Designing a binder for a lysine-rich, tyrosine-lined site on a lipocalin-like protein

The chemical problem with this site was that it asked for two things at once. The target, a lipocalin-like domain-containing protein from Prevotellaceae, presented several lysines, whose positive charges call for acidic partners. Between them lay tyrosines and a small greasy patch of valine, leucine and proline, which call for side chains that shed water. A binder had to serve both without putting the wrong group in the wrong place. Structures and binding effects alike came from a prediction model's assessment of the interface; nothing was measured.

Target sequence: MVCCSVNAQTATETFNFPKMTDIPTGAWTINQKLDGVSIVRKKSNLTMTFATADGKKAPEYAIDANNKGVDVQAACLLPGNTLTISTEKKNIVSVQFYYLSKSKAAIGKNYQITPEGTYPGEKAYTYIWTGKTQKFELKNLTNKAGIEIHKIVVTYEDAE

Starting minibinder: MSVAEKAEELVRLYREGKISKEELEEILSKYANDEVYFFELDGDLVMVLISKDGSVEIDEIPL

Modelled complex:
């Protein structure tokens, strides 16, 4: 009756960086450094954390004024910075990033995703990782360019 | 009219109930230009992403 349907349940969690200025407590401010900053989503059991890691400068909450003349707030990962998404109770099965500029980054050249996954679609301004993990990491491997991310959509399922 | 201006017009018409979401996406999909557009509409930040395969993604983010 219900066994197959129950085991296939997935859900999404969306991180919209433009909205981070409007949260009631812990709102982000433009040019704020994000080193060690986390976003916790209790329903999905997801925690997103930013780190300077191997970089010389911390990740930043920034505005890109060149995006067609409209300012868009984004999380900017500078060279060597990381973004981590972790959970203790779920499996992350997909992570989709939305960038403010067309990315020339290729996996293994300009930034690295851990663990390795499947990359079924490459589109300008967005990148999708698929796989299965409880800890996902994106690292900027460039030596001079920021990656400006304005939205992340995480698909997750219950861990067994 | 630029693609950006057309996208804003179409989203406005959709919000006004003058076209359906399917019609909005069908018109935009024809550009297939692998480009993203941002504009402010009624206090929202709107993103329109038109991929080269013709897929269209629209996101409306309240500010």
């Amino acid at each position: 009756m219900v066994c197959c349907s129950v085991n296939a349940q997935t859900a999404t969690e969306t991180f919209n960086f433009p909205k981070m200025t409007d949260i009631p407590t812990g709102a982000w401010t433009i040019n704020q450094k994000l080193d060690g900053v986390s976003i916790v989503r209790k329903k999905s059991n997801l925690t997103m954390t930013f780190a300077t890691a191997d970089g010389k400068k911390a990740p930043e909450y920034a505005i890109d004024a060149n995006n067609k003349g409209v300012d868009v707030q984004a999380a900017c990962l500078l060279p060597g910075n990381t973004l981590t998404i972790s959970t203790e109770k779920k499996n992350i099965v997909s992570v989709q990033f939305y960038y403010l500029s067309k990315s020339k980054a290729a996996i293994g050249k300009n930034y690295q995703i851990t663990p390795e996954g499947t990359y079924p679609g490459e589109k300008a301004y967005t990148y999708i990782w698929t796989g299965k993990t409880q800890k996902f990491e994106l690292k900027n491997l460039t030596n001079k360019a920021g990656i400006e991310i304005h939205k992340i959509v995480v698909t997750y399922e219950d861990a067994e | 009219m630029s693609v950006a201006e057309k996208a804003e017009e179409l989203v406005r018409l959709y919000r006004e109930g003058k076209i359906s979401k399917e019609e909005l996406e069908e018109i935009l999909s024809k550009y297939a230009n692998d480009e993203v557009y941002f504009f402010e509409l009624d206090g929202d930040l709107v993103m329109v992403l038109i991929s080269k395969d013709g897929s269209v993604e629209i996101d409306e983010i309240p500010l």

The starting binder met the target mainly through three strands. On strand 1, the binder's Asp34 used its backbone to hydrogen-bond target Lys102, Glu35 paired with target Lys68, and Phe38 sat among target Asn67, Val70, Val72, Leu100 and His150. On strand 2, Leu45, Met47 and Leu49 covered target Pro18, Val72, Tyr98 and Tyr125. On strand 3, Glu57 and Asp59 faced target Tyr98 and Lys151, and Ile61 lay against target Lys19. Each variant below was compared with the best design so far.

1. The first replacement was S51H, on strand 2. The S51H variant's affinity was predicted to rise above that of the best design so far, so it was carried forward. Ser51 had rested against target Lys123, and His51 kept that contact. The likely gain was a larger, aromatic surface lying against the lysine's long side chain.

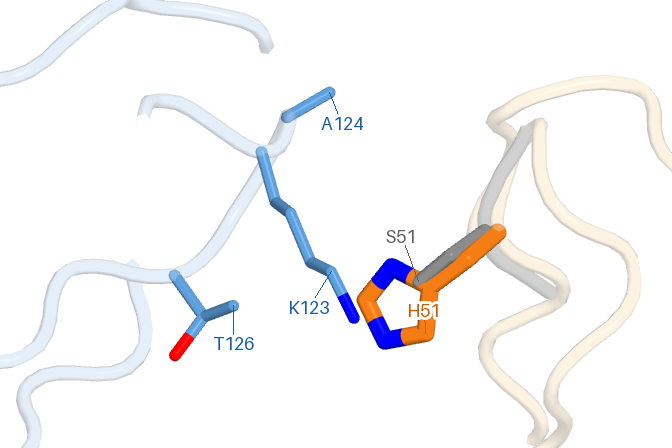
Close-up of S51H, with the old side chain in gray, the new one in orange and target residues Lys123, Ala124 and Thr126 in blue. The close-ups each come from a single predicted structure, whose polar contacts are dashed; the text goes by what most predictions agree on, which may be fewer bonds.

2. Next came F38L, in the middle of strand 1. The predicted verdict was a severely impaired binder, and the replacement was dropped. Phe38 had filled the greasy patch formed by target Val70, Val72 and Leu100, also touching Asn67 and His150. With leucine, the model could not place the complex reliably. Leucine is smaller and lacks the aromatic ring, so it probably filled the patch poorly.

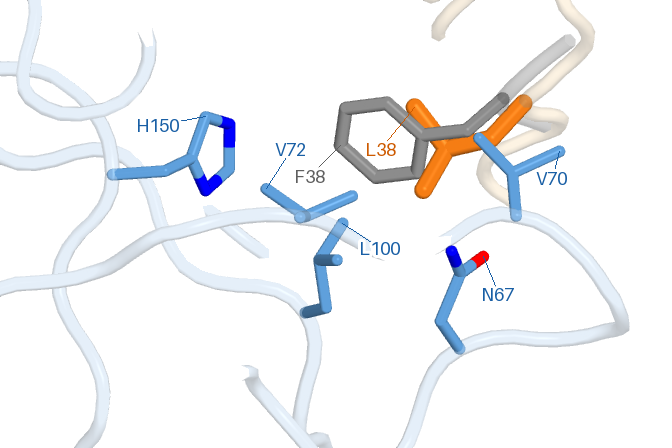
Close-up of F38L beside target residues Asn67, Val70, Val72, Leu100 and His150.

3. The third variant carried E57Y, on strand 3. Binding with E57Y was predicted to worsen greatly, and Glu57 was kept. That glutamate had hydrogen-bonded to target Tyr98 and lain against its ring; with tyrosine, no dependable arrangement emerged. The replacement removed a negative charge from a lysine-rich surface, which may be what mattered.

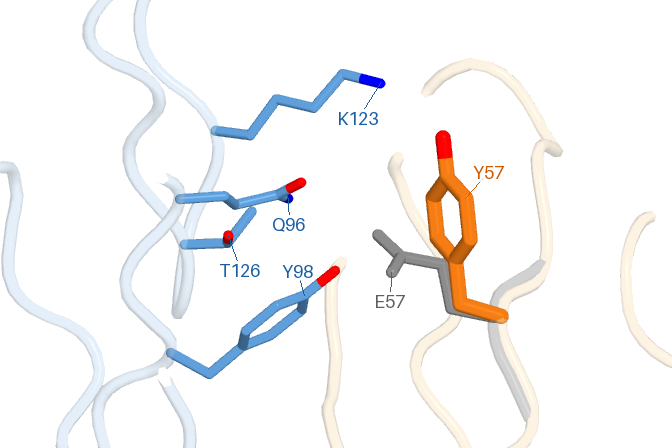
Close-up of E57Y, laid onto the earlier design's pose, near target residues Gln96, Tyr98, Lys123 and Thr126.

4. D59E lengthened an acid further along strand 3. Following D59E, the complex with the target was predicted to be less stable, so Asp59 stayed. The salt bridge to target Lys151 survived, and Glu59 even added a hydrogen bond to target Asn16. Elsewhere, though, the binder's Met47 lost its contact with target Tyr98. The longer side chain may have cost more in fit than it gained in contacts.

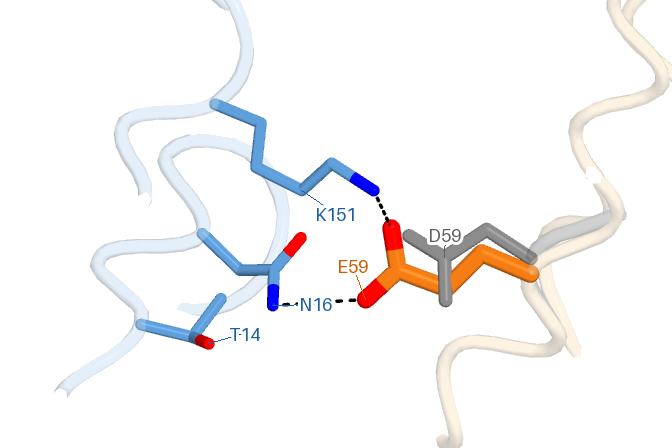
Close-up of D59E near target residues Thr14, Asn16 and Lys151.

5. E35W was made on strand 1. With this replacement, the binder was predicted to bind the target far less strongly, and it was not kept. In the best design so far, Glu35 formed a salt bridge with target Lys102 and a hydrogen bond with target Tyr125. The tryptophan version gave no trustworthy complex. Tryptophan carries no charge to answer the lysine, a probable reason for the loss.

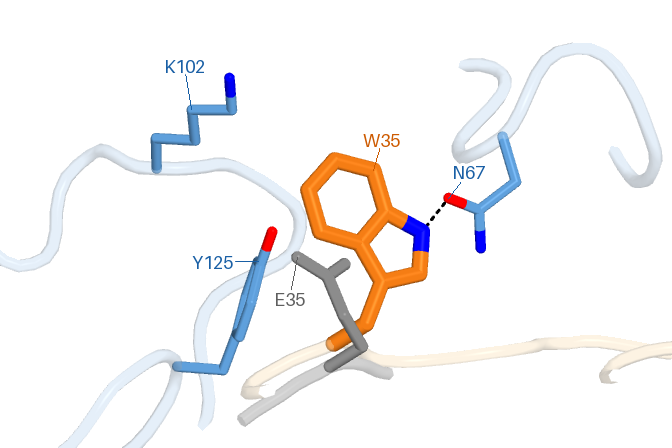
Close-up of E35W near target residues Asn67, Lys102 and Tyr125.

6. This variant combined two replacements, M47I on strand 2 and E57Y on strand 3. Its affinity was predicted to sink far below that of the best design so far, and neither was adopted. Met47 and Glu57 had both touched target Tyr98, and the model lost its hold on the complex when both changed. E57Y had already failed alone in the predictions, so the pair said little about M47I.

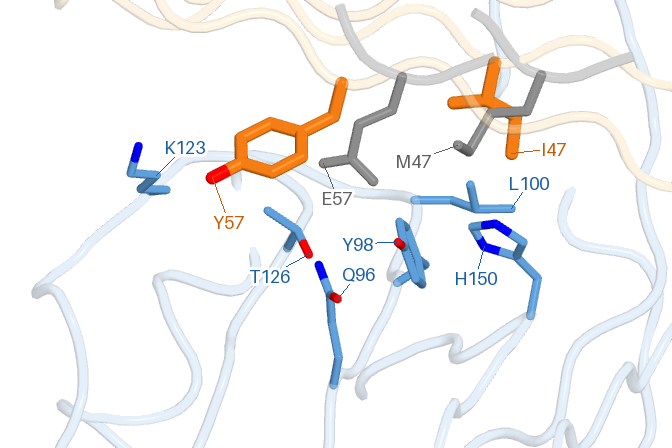
Close-up of M47I and E57Y near target residues Gln96, Tyr98, Leu100, Lys123, Thr126 and His150.

7. L49R put a charged residue in the center of strand 2. The predicted verdict was a severely impaired binder, and Leu49 was retained. The leucine had rested against target Tyr98 and Tyr125; the arginine variant had no reliable placement. A positive charge probably suited neither that greasy contact nor a surface already rich in lysine.

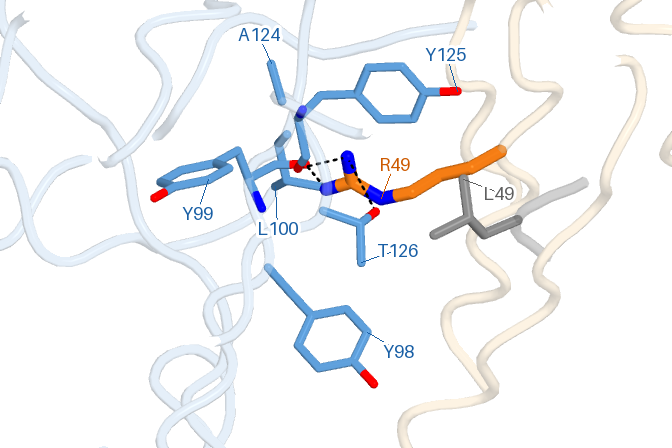
Close-up of L49R near target residues Tyr98, Tyr99, Leu100, Ala124, Tyr125 and Thr126.

8. S55W swapped a small residue on strand 3 for a very large one. Binding with S55W was predicted to worsen, so the serine stayed. Ser55 had only grazed target Lys123, whereas Trp55 lay firmly against it. More contact therefore came with a poorer prediction, and the contacts do not explain why.

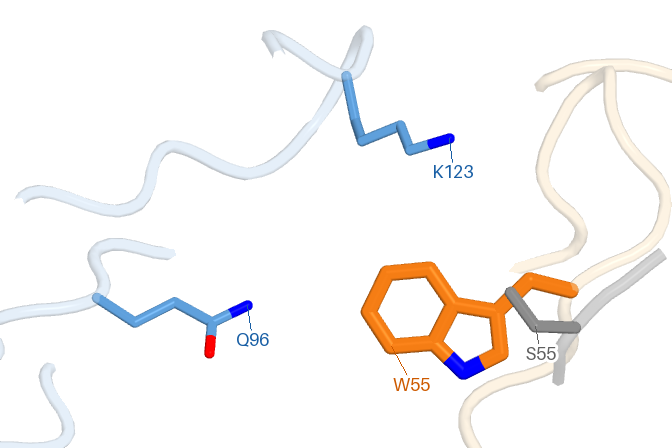
Close-up of S55W near target residues Gln96 and Lys123.

9. N33W was made in the loop just before strand 1. Following N33W, the complex was predicted to be far less stable, and the replacement was set aside. Asn33 had made only marginal contact with target Lys102, and the variant yielded no dependable complex. So little contact was at stake that the size of the loss remains unexplained.

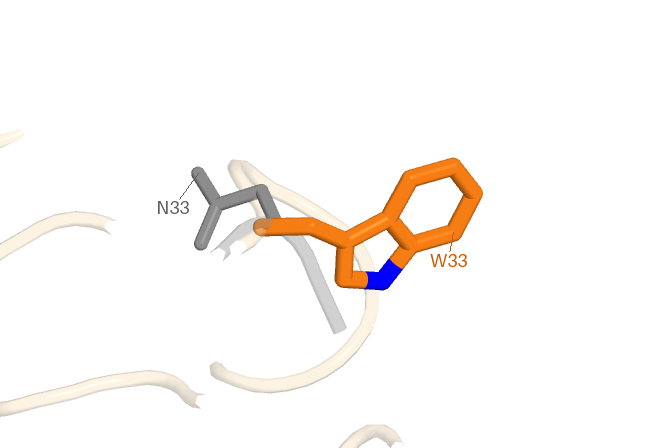
Close-up of N33W, with no target residue close enough to be drawn.

10. D59N returned to the acid on strand 3, this time keeping its size but removing its charge. With D59N, the binder was predicted to bind the target far less strongly, and Asp59 was kept again. The aspartate's salt bridge with target Lys151 was the contact at stake, and no reliable complex replaced it. Asparagine cannot form that charge pair, the likeliest reason for the drop.

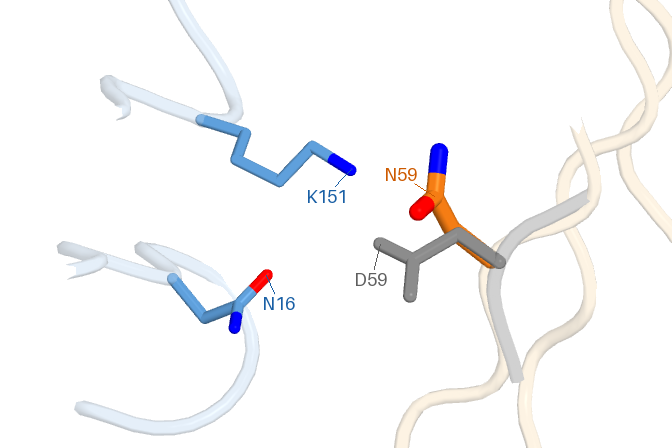
Close-up of D59N, laid onto the earlier design's pose, near target residues Asn16 and Lys151.

11. V36P placed a proline in strand 1. The variant's affinity was predicted to fall far below that of the best design so far, and Val36 remained. The valine had covered target Tyr125; with proline, the complex could no longer be placed. Proline lacks the backbone N–H that strands normally use for pairing, so the strand itself may have suffered.

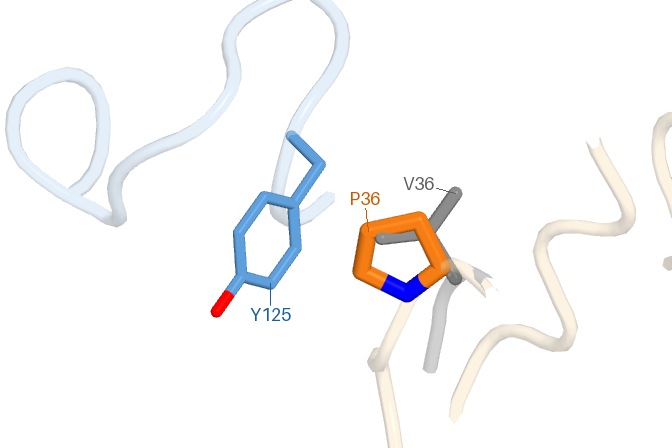
Close-up of V36P near target residue Tyr125.

12. Two strand 3 replacements were made together here, E57V and I61N. The predicted verdict was a severely impaired binder, and both were rejected. Glu57 had held target Tyr98, while Ile61 had rested against target Asn16 and Lys19. The model found no steady arrangement for the double variant. One replacement removed a charge and the other a greasy surface, and their effects cannot be separated.

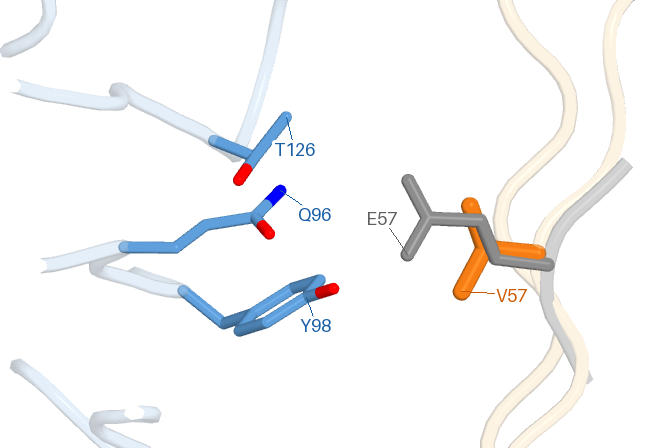
Close-up of E57V near target residues Gln96, Tyr98 and Thr126.

13. L45I was a subtle change on strand 2. Binding with L45I was predicted to worsen, so Leu45 was kept. The leucine had sat against target Pro18, but Ile45 only skimmed Pro18, Asp71 and Gln73. The binder's Ile61 picked up contact with Pro18, while Asp34 lost its packing against target Lys102. Isoleucine is as greasy as leucine, so shape was the more likely problem.

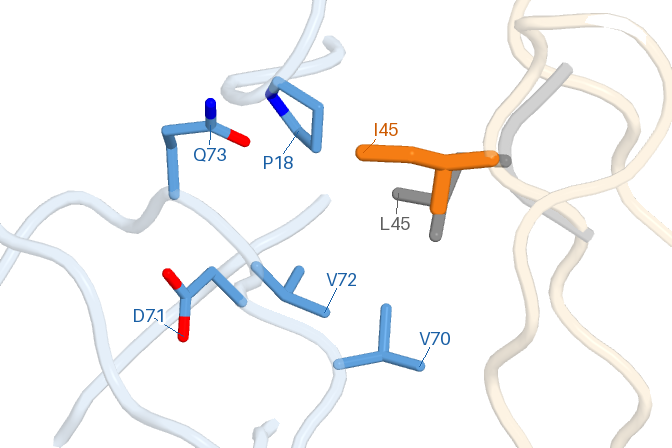
Close-up of L45I near target residues Pro18, Val70, Asp71, Val72 and Gln73.

14. L45T tested the same position with a smaller, more polar residue. Following L45T, the complex was predicted to be less stable, and the leucine stayed. Thr45 left Pro18 and made only slight contact with target Lys19. The shifts at Ile61 and Asp34 matched those seen with isoleucine. Threonine probably offered too little greasy surface for the proline.

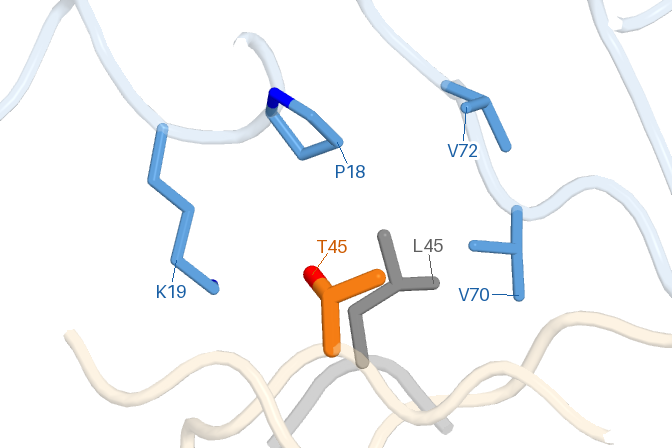
Close-up of L45T near target residues Pro18, Lys19, Val70 and Val72.

15. I61L was made near the end of strand 3. With I61L, the binder was predicted to bind the target more strongly, and this became the best design so far. Ile61 had touched target Asn16 and Lys19; Leu61 kept both and added Pro18. That extra greasy contact probably helped. Asp34 again lost its packing on Lys102, so that loss alone did not doom a variant.

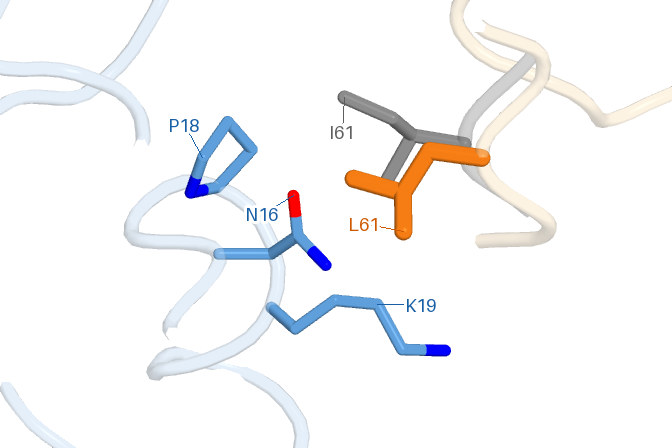
Close-up of I61L near target residues Asn16, Pro18 and Lys19.

16. E57K reversed the charge at a familiar strand 3 position. The variant's affinity was predicted to sink far below that of the best design so far, and Glu57 was retained. The glutamate's hydrogen bond and packing with target Tyr98 were at stake, and the lysine variant gave no reliable complex. A positive charge here probably met repulsion from the target's own lysines.

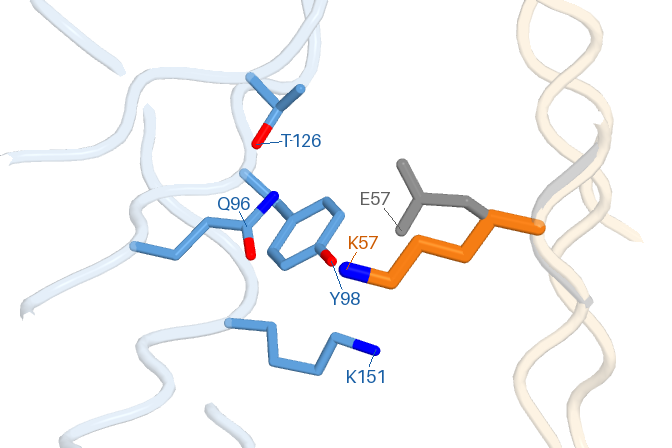
Close-up of E57K, laid onto the earlier design's pose, near target residues Gln96, Tyr98, Thr126 and Lys151.

17. D53N neutralized an acid in the loop between strands 2 and 3. The predicted verdict was a severely impaired binder, and the replacement was not kept. Asp53 had formed a salt bridge with target Lys123; with asparagine, the model lost a dependable complex. Losing the charge pair is the simplest explanation.

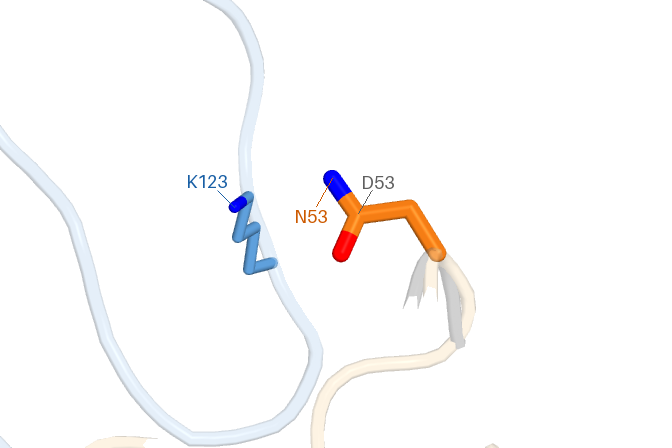
Close-up of D53N, laid onto the earlier design's pose, near target residue Lys123.

18. The last variant joined A4Q, on helix 1, with E40K, on strand 1. Binding with the pair was predicted to improve, and both were carried forward. Ala4 had no steady target contact, and Gln4 only brushed target Lys68. Glu40 had lain against target Val70, while Lys40 touched it lightly. These contacts do not explain the gain, and neither replacement can claim it alone.

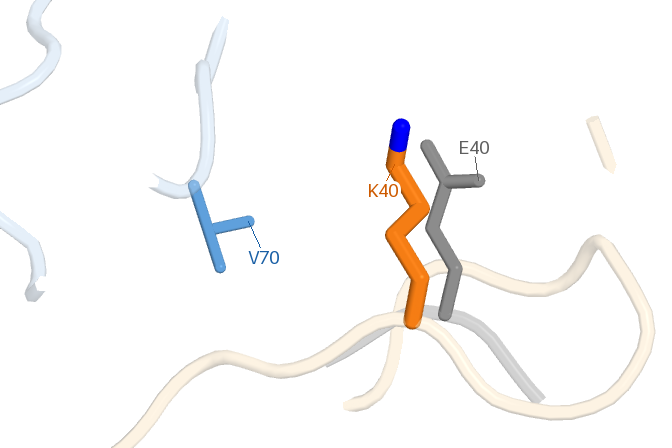
Close-up of E40K near target residue Val70.

The last variant was therefore the best overall, with S51H, I61L, A4Q and E40K together, and it was predicted to bind far better than the starting design.

Final design: MSVQEKAEELVRLYREGKISKEELEEILSKYANDEVYFFKLDGDLVMVLIHKDGSVEIDELPL

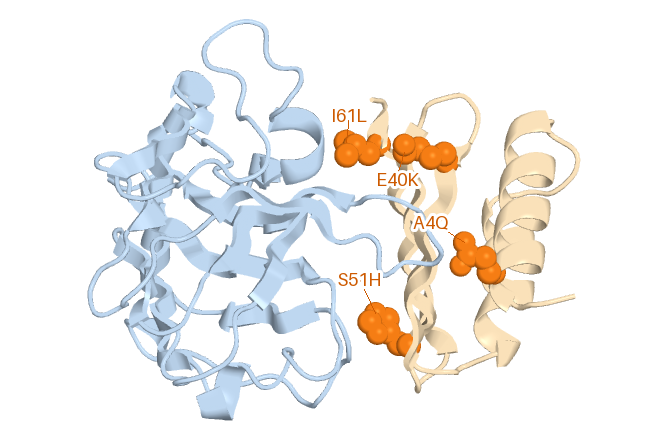
The whole final complex, with the target in pale blue, the binder in pale orange and the side chains that differ from the start as orange spheres.

What, then, did this target want from a binder? Above all, the predictions favored acids opposite its lysines: Glu35 for Lys102, Asp53 for Lys123 and Asp59 for Lys151. At position 59 both charge and length seemed to count, since asparagine fared much worse and glutamate somewhat worse. Glu57, beside Tyr98, also looked essential: tyrosine and lysine each failed there in the predictions, and valine failed alongside I61N.

The greasy patch favored Phe38, with leucine a poor substitute, and Leu45 against Pro18, where neither isoleucine nor threonine served as well. Leu49 suited the tyrosines, and arginine did not. Leucine at 61 was favored over isoleucine for reaching Pro18, while asparagine there was never tested alone. Met47 remained an open question for the same reason.

At the edges, histidine at 51 was favored against Lys123, yet tryptophan at 55, touching the same lysine, was not, so added aromatic bulk was no general remedy. The predictions also advised against proline at 36 and tryptophan at 33 or 35. A4Q and E40K are best kept as a pair until each has been tried separately.